# Mutating a minibinder against Cas2

The surface this binder covers is formed by two helices of Cas2, a CRISPR-associated endoribonuclease from Actinomycetes. One helix presents a cluster of positively charged arginines. The other offers a less polar stretch of proline, leucine and alanine side chains, interspersed with histidines. The binder is an 86-residue helical miniprotein.

Target sequence: MELLITYDVDTTTPEGERRLRRVAKICEGIGHRVQKSVFEVVCTPPQRLHLEAHLQATIDPTLDSVRIYHLDRGTFHTAKHLGAAIDAAHHDPLII

Starting binder: DVSKFFDEFVQYLEIFLQNRDKYSEKLEKKAKKLYKRAKKLFKKVKKALKEHPDDDEVDMKYDMVKFVVKNLTKILKILEKQKAAQ

The two are predicted to dock like this:
């Protein structure tokens, strides 16, 4: 399955900064970073459950938010990127 | 260690969620065994966090074990209600 993960962690405290680093590390362990707080993940249903449990154990539900979109297989291949890219590919800005 | 125990709990959780519609003595026995282990581990990580409050690894282990204890408490309540209703 293809998952798009976006998160917004409250970093107004040192505890929040630690949570942000952990959320990022969890996502990096299974997925590909496409934006500062956005990951593309290809995984199995058991891997998804583990990921969700780990994220839920890590965030503060009163301060932080995580959105997980279940996408159709092959959706990442259709993504159009404009501007700077994080991955090892190249930066190729087009105006369209 | 804590990461392996967390993985073991998530594997249990997957099975529990697939069979949550009726009481299972097997699922209850496993939940009670995991719960006892989780409580022992939680005592250890609470002590470790008190001794090393700025250690990120200890704080992460605390969060993981706290999550397991919380969810096993809920699971055991669900199983108790299912048992009483059969």
């Amino acid at each position: 399955m293809e998952l798009l993960i976006t998160y917004d962690v409250d970093t107004t405290t040192p505890e929040g900064e630690r949570r942000l680093r952990r959320v990022a590390k969890i996502c990096e362990g299974i997925g590909h970073r496409v934006q500062k707080s956005v990951f593309e993940v290809v995984c199995t249903p058991p891997q998804r459950l583990h990921l969700e449990a780990h994220l839920q154990a890590t965030i503060d539900p009163t301060l932080d938010s995580v959105r997980i979109y279940h996408l159709d297989r092959g959706t990442f291949h259709t993504a159009k990127h404009l501007g700077a890219a994080i991955d090892a590919a190249h930066h190729d800005p087009l105006i369209i | 260690d804590v990461s392996k125990f967390f993985d073991e709990f998530v594997q249990y959780l997957e099975i529990f969620l697939q069979n949550r519609d009726k009481y299972s003595e097997k699922l209850e026995k496993k939940a009670k065994k995991l719960y006892k282990r989780a409580k022992k581990l939680f005592k250890k990580v609470k002590k470790a966090l008190k001794e090393h409050p700025d250690d990120d690894e200890v704080d992460m282990k605390y969060d993981m074990v706290k999550f397991v204890v919380k969810n096993l408490t809920k699971i055991l309540k669900i199983l108790e209600k299912q048992k009483a209703a059969q």

In the starting model, the binder's helix 1 lies along the less polar stretch, using Phe6, Asp7, Val10 and Glu14. Its helix 3 faces the arginines with Asp56, Asp59, Met60 and Asp63, and reaches the other target helix with Met64 and Phe67.

Nothing here is measured in a laboratory: every structure and every outcome comes from computation. Each mutant is made from, and compared with, the best design so far, called the reference. All mutations are in the binder.

## F6L

With F6L, predicted affinity is much lower. In the reference, the ring of Phe6 in helix 1 rests against the target's Ala53 and His54, whereas the mutant has no reliable placement on the target. Leucine is hydrophobic too, but it is smaller and branched, which suggests that this spot needs the broad, flat face of a ring. The starting design remains the reference.

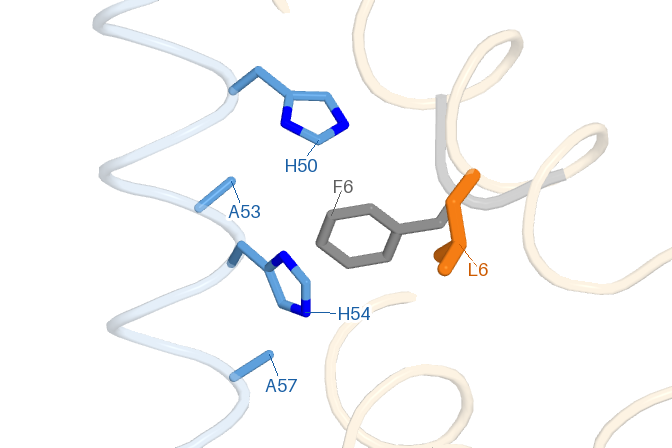
F6L laid onto the reference pose, with the old side chain in gray, the new one in orange and the target's His50, Ala53, His54 and Ala57 in blue. Throughout, dashed lines are the polar contacts of just the one model drawn; only those that persist from model to model count as bonds in the text.

## F6V and D59E

The pair F6V and D59E is strongly disfavored by the calculation. Valine offers even less surface than leucine to Ala53 and His54. Glutamate keeps the charge with which Asp59, in helix 3, forms salt bridges to the target's Arg18 and Arg22, but carries it farther from the backbone. No dependable complex emerges. Losing Phe6 could be explanation enough, so D59E cannot be judged separately.

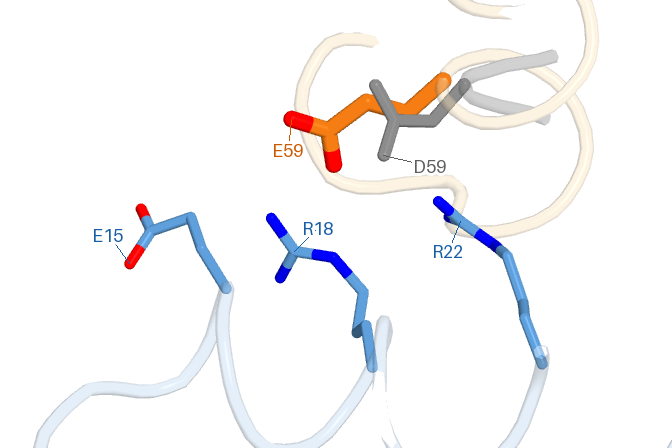
D59E laid onto the reference pose, beside the target's Glu15, Arg18 and Arg22.

## F6L and E14S

Combining F6L with E14S gives a far poorer predicted binder. Glu14, farther along helix 1, normally lies against the target's Pro46 and Leu49, and serine is probably too short to do the same. The binder's position is again uncertain, as with F6L alone. Serine evidently fails to rescue it, but its own effect is hidden.

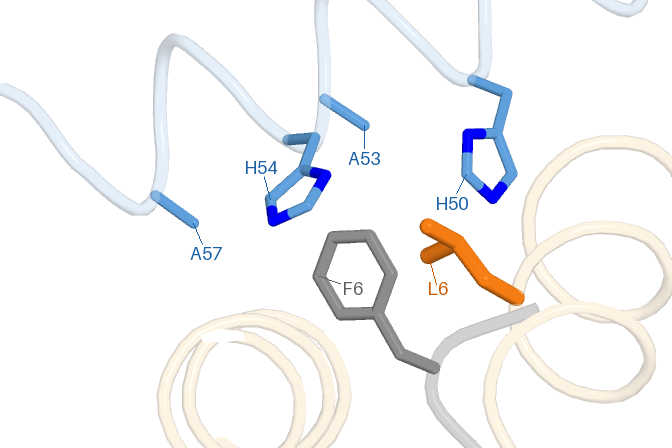
F6L near the target's His50, Ala53, His54 and Ala57.

## F6H and D56N

F6H together with D56N comes out far behind in the prediction, and no convincing pose is found. Histidine keeps a ring at position 6, though a smaller and more polar one. Asparagine removes the charge that lets Asp56 form salt bridges with the target's Arg18 and Arg21. Either change could be costly, and this mutant does not separate them.

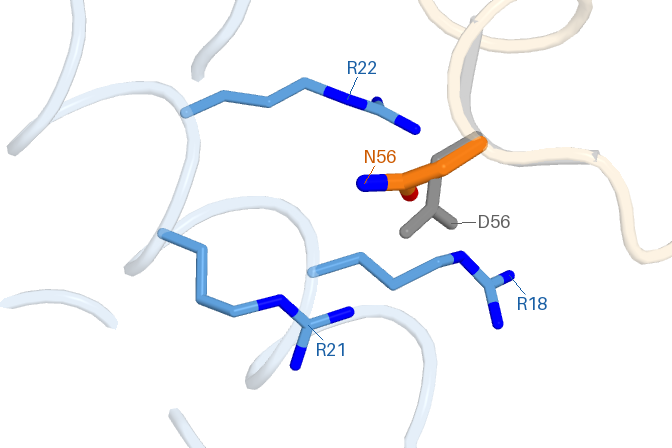
D56N laid onto the reference pose, with the target's Arg18, Arg21 and Arg22.

## E14Q

E14Q leaves predicted affinity essentially unchanged. Gln14 lies against the target's Pro46 and Leu49 just as Glu14 does. The two side chains have nearly the same shape and differ mainly in charge, so this nonpolar patch seems to make use of their carbon atoms and not the negative tip. The mutation is not kept.

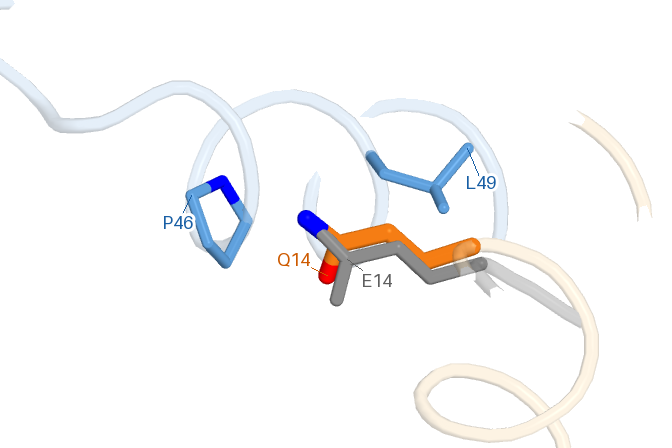
E14Q beside the target's Pro46 and Leu49.

## D7N

The modelled interface deteriorates with D7N. Asp7 in helix 1 makes a hydrogen bond to the target's His50, but with asparagine the binder's placement becomes doubtful. Asparagine is similar in size and can also form hydrogen bonds, so the likely difference is that a charged carboxylate accepts one from histidine more strongly than a neutral amide does.

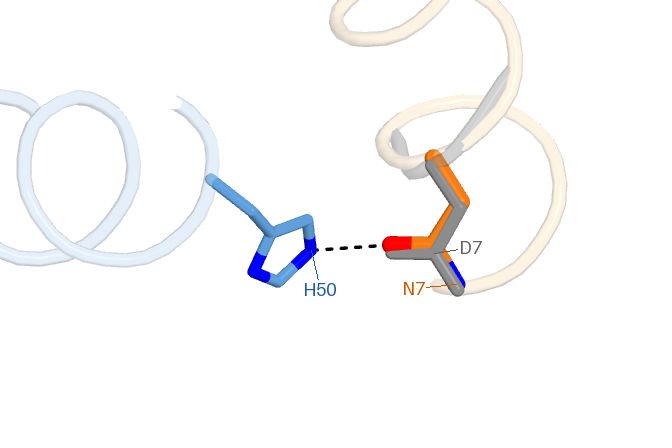
D7N next to the target's His50.

## T73K

The calculation is about indifferent to T73K. Position 73 lies in helix 3, and neither threonine nor lysine makes any lasting contact with the target from there. Added length and positive charge appear to matter little this far from the interface, and the reference keeps its threonine.

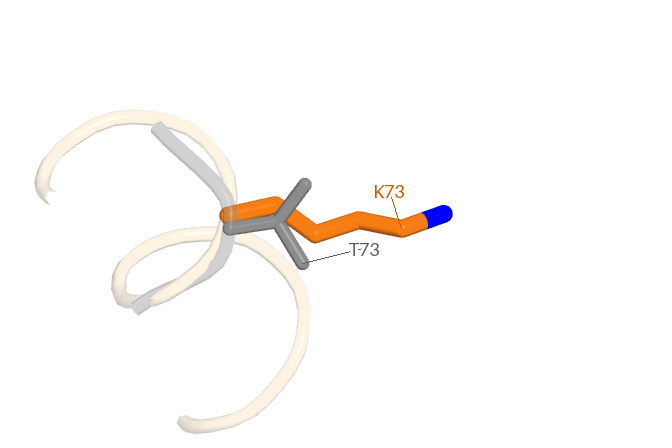
T73K, with no target residue near enough to be drawn.

## F67Y

F67Y comes out about level in the prediction. Tyrosine preserves the packing of Phe67, in helix 3, against the target's Ala53, Gln56 and Ala57, and adds a hydrogen bond to Gln56. A new hydrogen bond need not be a net gain, perhaps because both partners must give up bonds to water to form it. Phe67 stays.

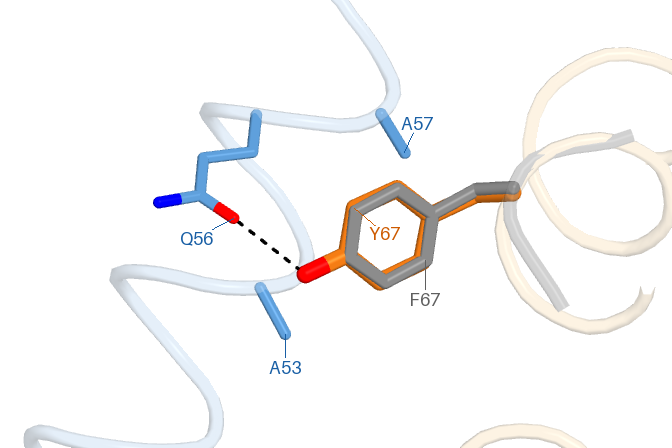
F67Y against the target's Ala53, Gln56 and Ala57.

## F6A

F6A is a much poorer predicted binder. Alanine strips away the ring that covers the target's Ala53 and His54, and the model no longer settles on a trustworthy complex. Like F6L, this is a single mutation, so it strengthens the inference that Phe6 anchors helix 1 to the target.

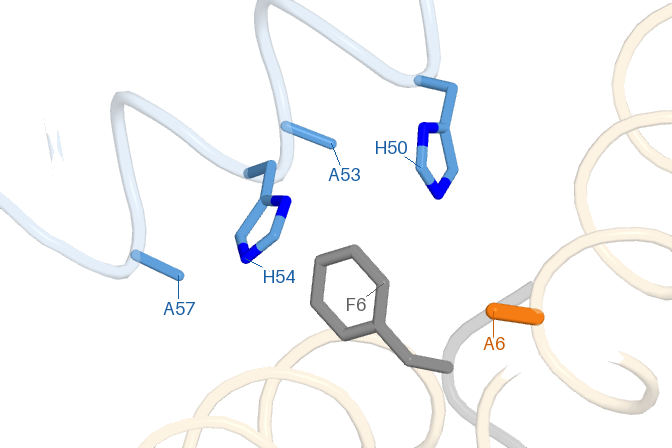
F6A facing the target's His50, Ala53, His54 and Ala57.

## E14Y and D59V

With E14Y and D59V, the modelled interface improves greatly, and this mutant becomes the reference. Tyr14 retains the contacts with the target's Pro46 and Leu49 and extends to Pro45. Aromatic rings often stack well on prolines, so tyrosine plausibly suits this patch. Val59 gives up the aspartate's salt bridges to Arg18 and Arg22 and instead leans on Arg18, whose long side chain has a nonpolar stem.

Unmutated binder residues join in as well. Leu17 now touches the target's Leu49, and Asp54, in the loop before helix 3, forms a salt bridge with Arg18, possibly making up for the charge lost at position 59. Neither mutation is tested alone, so the credit belongs to the pair.

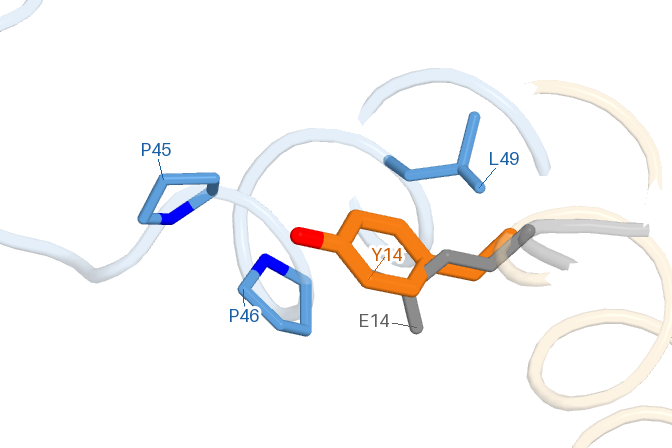
E14Y with the target's Pro45, Pro46 and Leu49.

## D7I

D7I sends predicted affinity far below that of the new reference. Isoleucine cannot replace the hydrogen bond from Asp7 to the target's His50, and the mutant lacks a credible binding pose. As with D7N, the result points to a need for the carboxylate, which hydrophobic bulk does not meet.

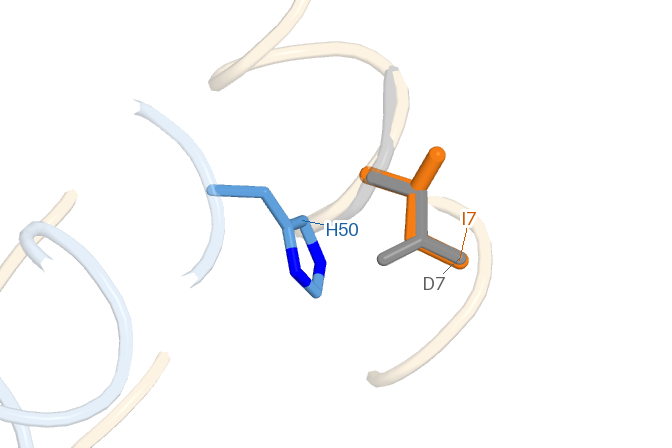
D7I beside the target's His50.

## D7H

D7H is disfavored by the calculation. The binder still docks, with His7 resting against the target's His50, but the hydrogen bond is gone. Across the interface, the binder's Asp56 loses both its packing and its salt bridge with Arg18, and Met60 parts from Arg22. These distant losses suggest that Asp7 helps set how the whole binder sits. The reference retains the aspartate.

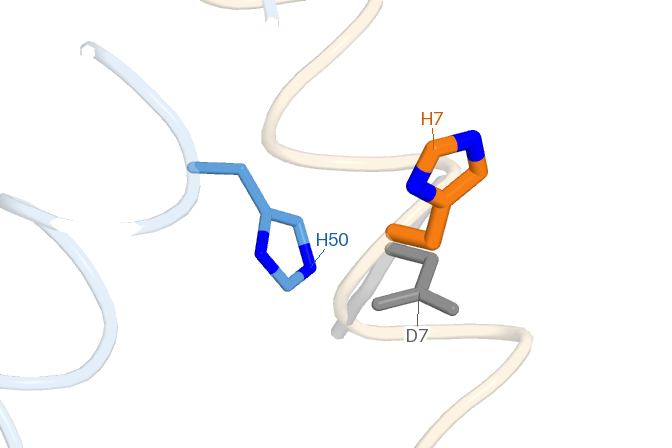
D7H and the target's His50.

## F6A and D54S

When F6A is paired with D54S, the mutant falls far behind in the prediction. In the current reference, Phe6 covers the target's Ala57 as well as Ala53 and His54, and Asp54 pairs with Arg18. The mutations remove both the ring and the charge, leaving no well-defined complex. Since F6A alone is similarly damaging in the starting design, little can be concluded about Asp54.

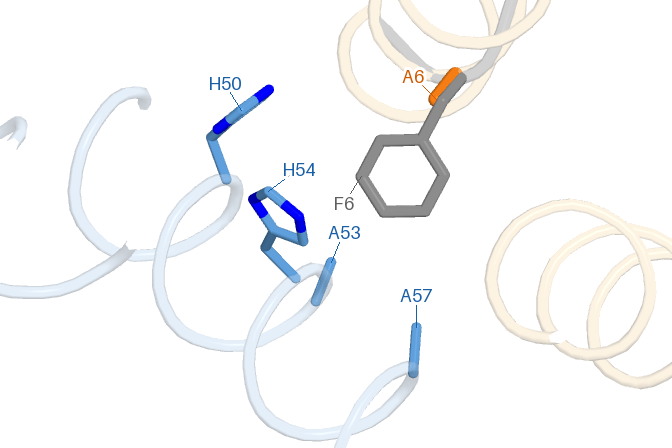
F6A laid onto the reference pose, near the target's His50, Ala53, His54 and Ala57.

## D63M

The modelled interface deteriorates sharply with D63M. Asp63 in helix 3 lies against the target's Arg22 and forms a salt bridge with it, whereas methionine only grazes Arg22, Ala57 and Thr58. The binder's Asp56 picks up a salt bridge to Arg22, but Asp54 loses its own to Arg18, and Met64 comes away from His54. Another acid taking over Arg22 apparently does not compensate for the disturbance.

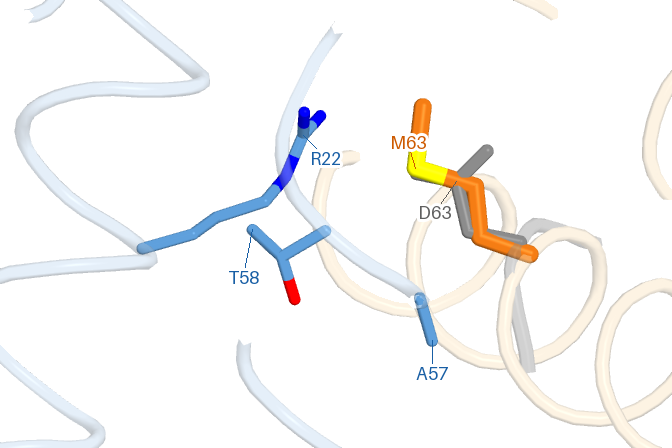
D63M among the target's Arg22, Ala57 and Thr58.

## D63Q

D63Q also makes a far poorer predicted binder. Glutamine loses the interaction with the target's Arg22 and merely brushes Ala57, and the salt bridge between the binder's Asp54 and Arg18 disappears again. A polar and a nonpolar replacement thus fare alike. Both are neutral and longer than aspartate, so position 63 probably needs the negative charge, the short reach, or both.

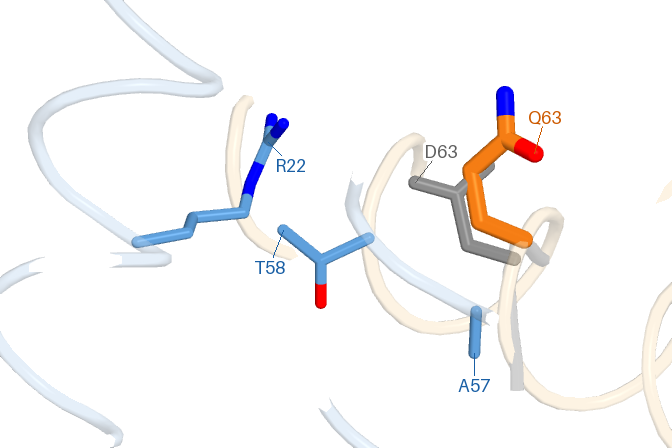
D63Q with the target's Arg22, Ala57 and Thr58.

## F6K and M60Y

Predicted affinity drops steeply with F6K and M60Y. Lysine puts a flexible, charged chain where Phe6 covers the target's Ala53, His54 and Ala57, while tyrosine puts a bulky ring where Met60, in helix 3, meets Arg22. The binder cannot be placed with any assurance. That matches every other mutant lacking Phe6, so the effect of Tyr60 remains unknown.

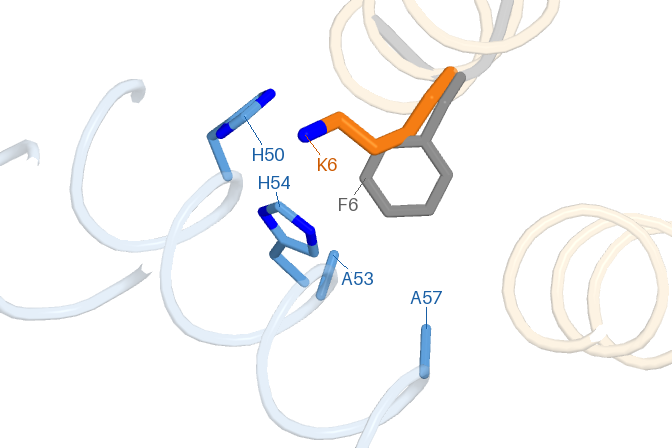
F6K laid onto the reference pose, by the target's His50, Ala53, His54 and Ala57.

## M60E

M60E is favored by the calculation and becomes the reference. Met60 packs against the target's Arg22, whereas Glu60 makes only slight contact with Arg22 and His54, so direct contacts do not explain the gain. One possibility is that a negative charge suits the neighborhood of the arginines even without a steady salt bridge.

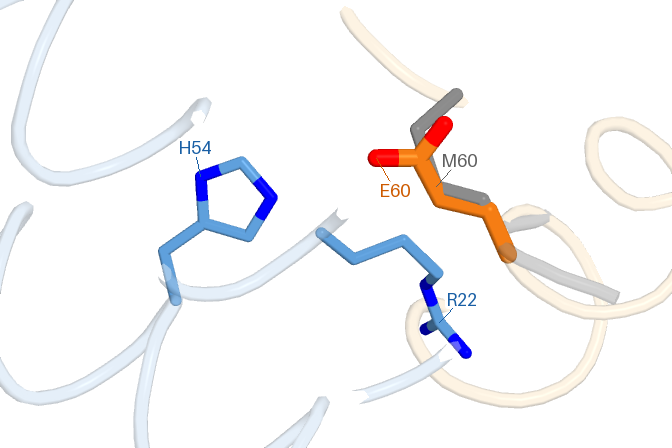
M60E near the target's Arg22 and His54.

## M64L

M64L comes out ahead in the prediction and is carried forward. Leucine, one turn along helix 3 from Glu60, packs against the target's His54 as methionine does. The visible difference is nearby, where Glu60 now forms a salt bridge with Arg22. The less flexible leucine may seat the helix in a way that lets this charge pair form.

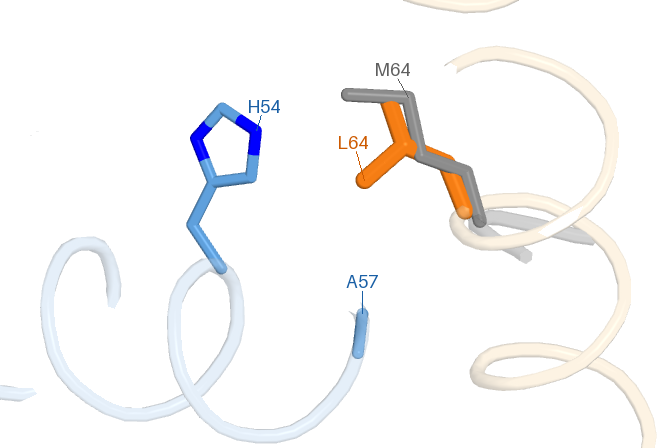
M64L beside the target's His54 and Ala57.

## The resulting design

The best design carries E14Y, D59V, M60E and M64L. It is a far better predicted binder than the starting design, and its interface is modelled with confidence. In this complex, Glu60 also makes a hydrogen bond to the target's His54, and the binder's Val10, Leu13, Tyr14 and Leu17 gather around the target's Leu49.

Final binder: DVSKFFDEFVQYLYIFLQNRDKYSEKLEKKAKKLYKRAKKLFKKVKKALKEHPDDDEVVEKYDLVKFVVKNLTKILKILEKQKAAQ

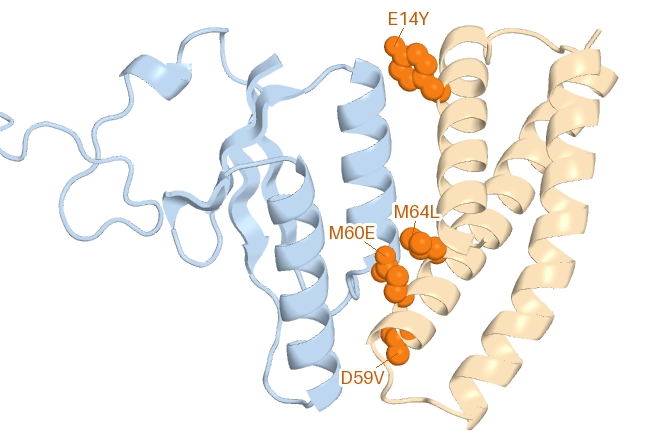
The whole final complex, with the target in pale blue, the binder in pale orange and the side chains that differ from the start as orange spheres.

## What this target wants from a binder

Along the target's less polar helix, the predictions favor ring-bearing and aliphatic side chains, with a well-placed acid among them. On binder helix 1, that means phenylalanine at position 6 over Ala53 and His54, aspartate at 7 for His50, and nonpolar residues around Leu49. Tyrosine at 14 covers the prolines and is favored together with valine at 59. From helix 3, leucine at 64 is preferred to methionine against His54, and either phenylalanine or tyrosine serves at 67.

Opposite the arginines, the predictions favor acids at particular positions. Asp63 and Glu60 pair with the target's Arg22. Asp54 and Asp56 engage Arg18, with Asp56 also reaching Arg21, although neither is tested alone. Not every acid is needed, since the favored design has valine in place of Asp59.

The changes to avoid, by these calculations, are replacing Phe6 with a smaller or more polar side chain and giving up the aspartate at 7 or 63, even for an amide. Little is expected from an added hydroxyl at 67, or from a change away from the interface such as lysine at 73.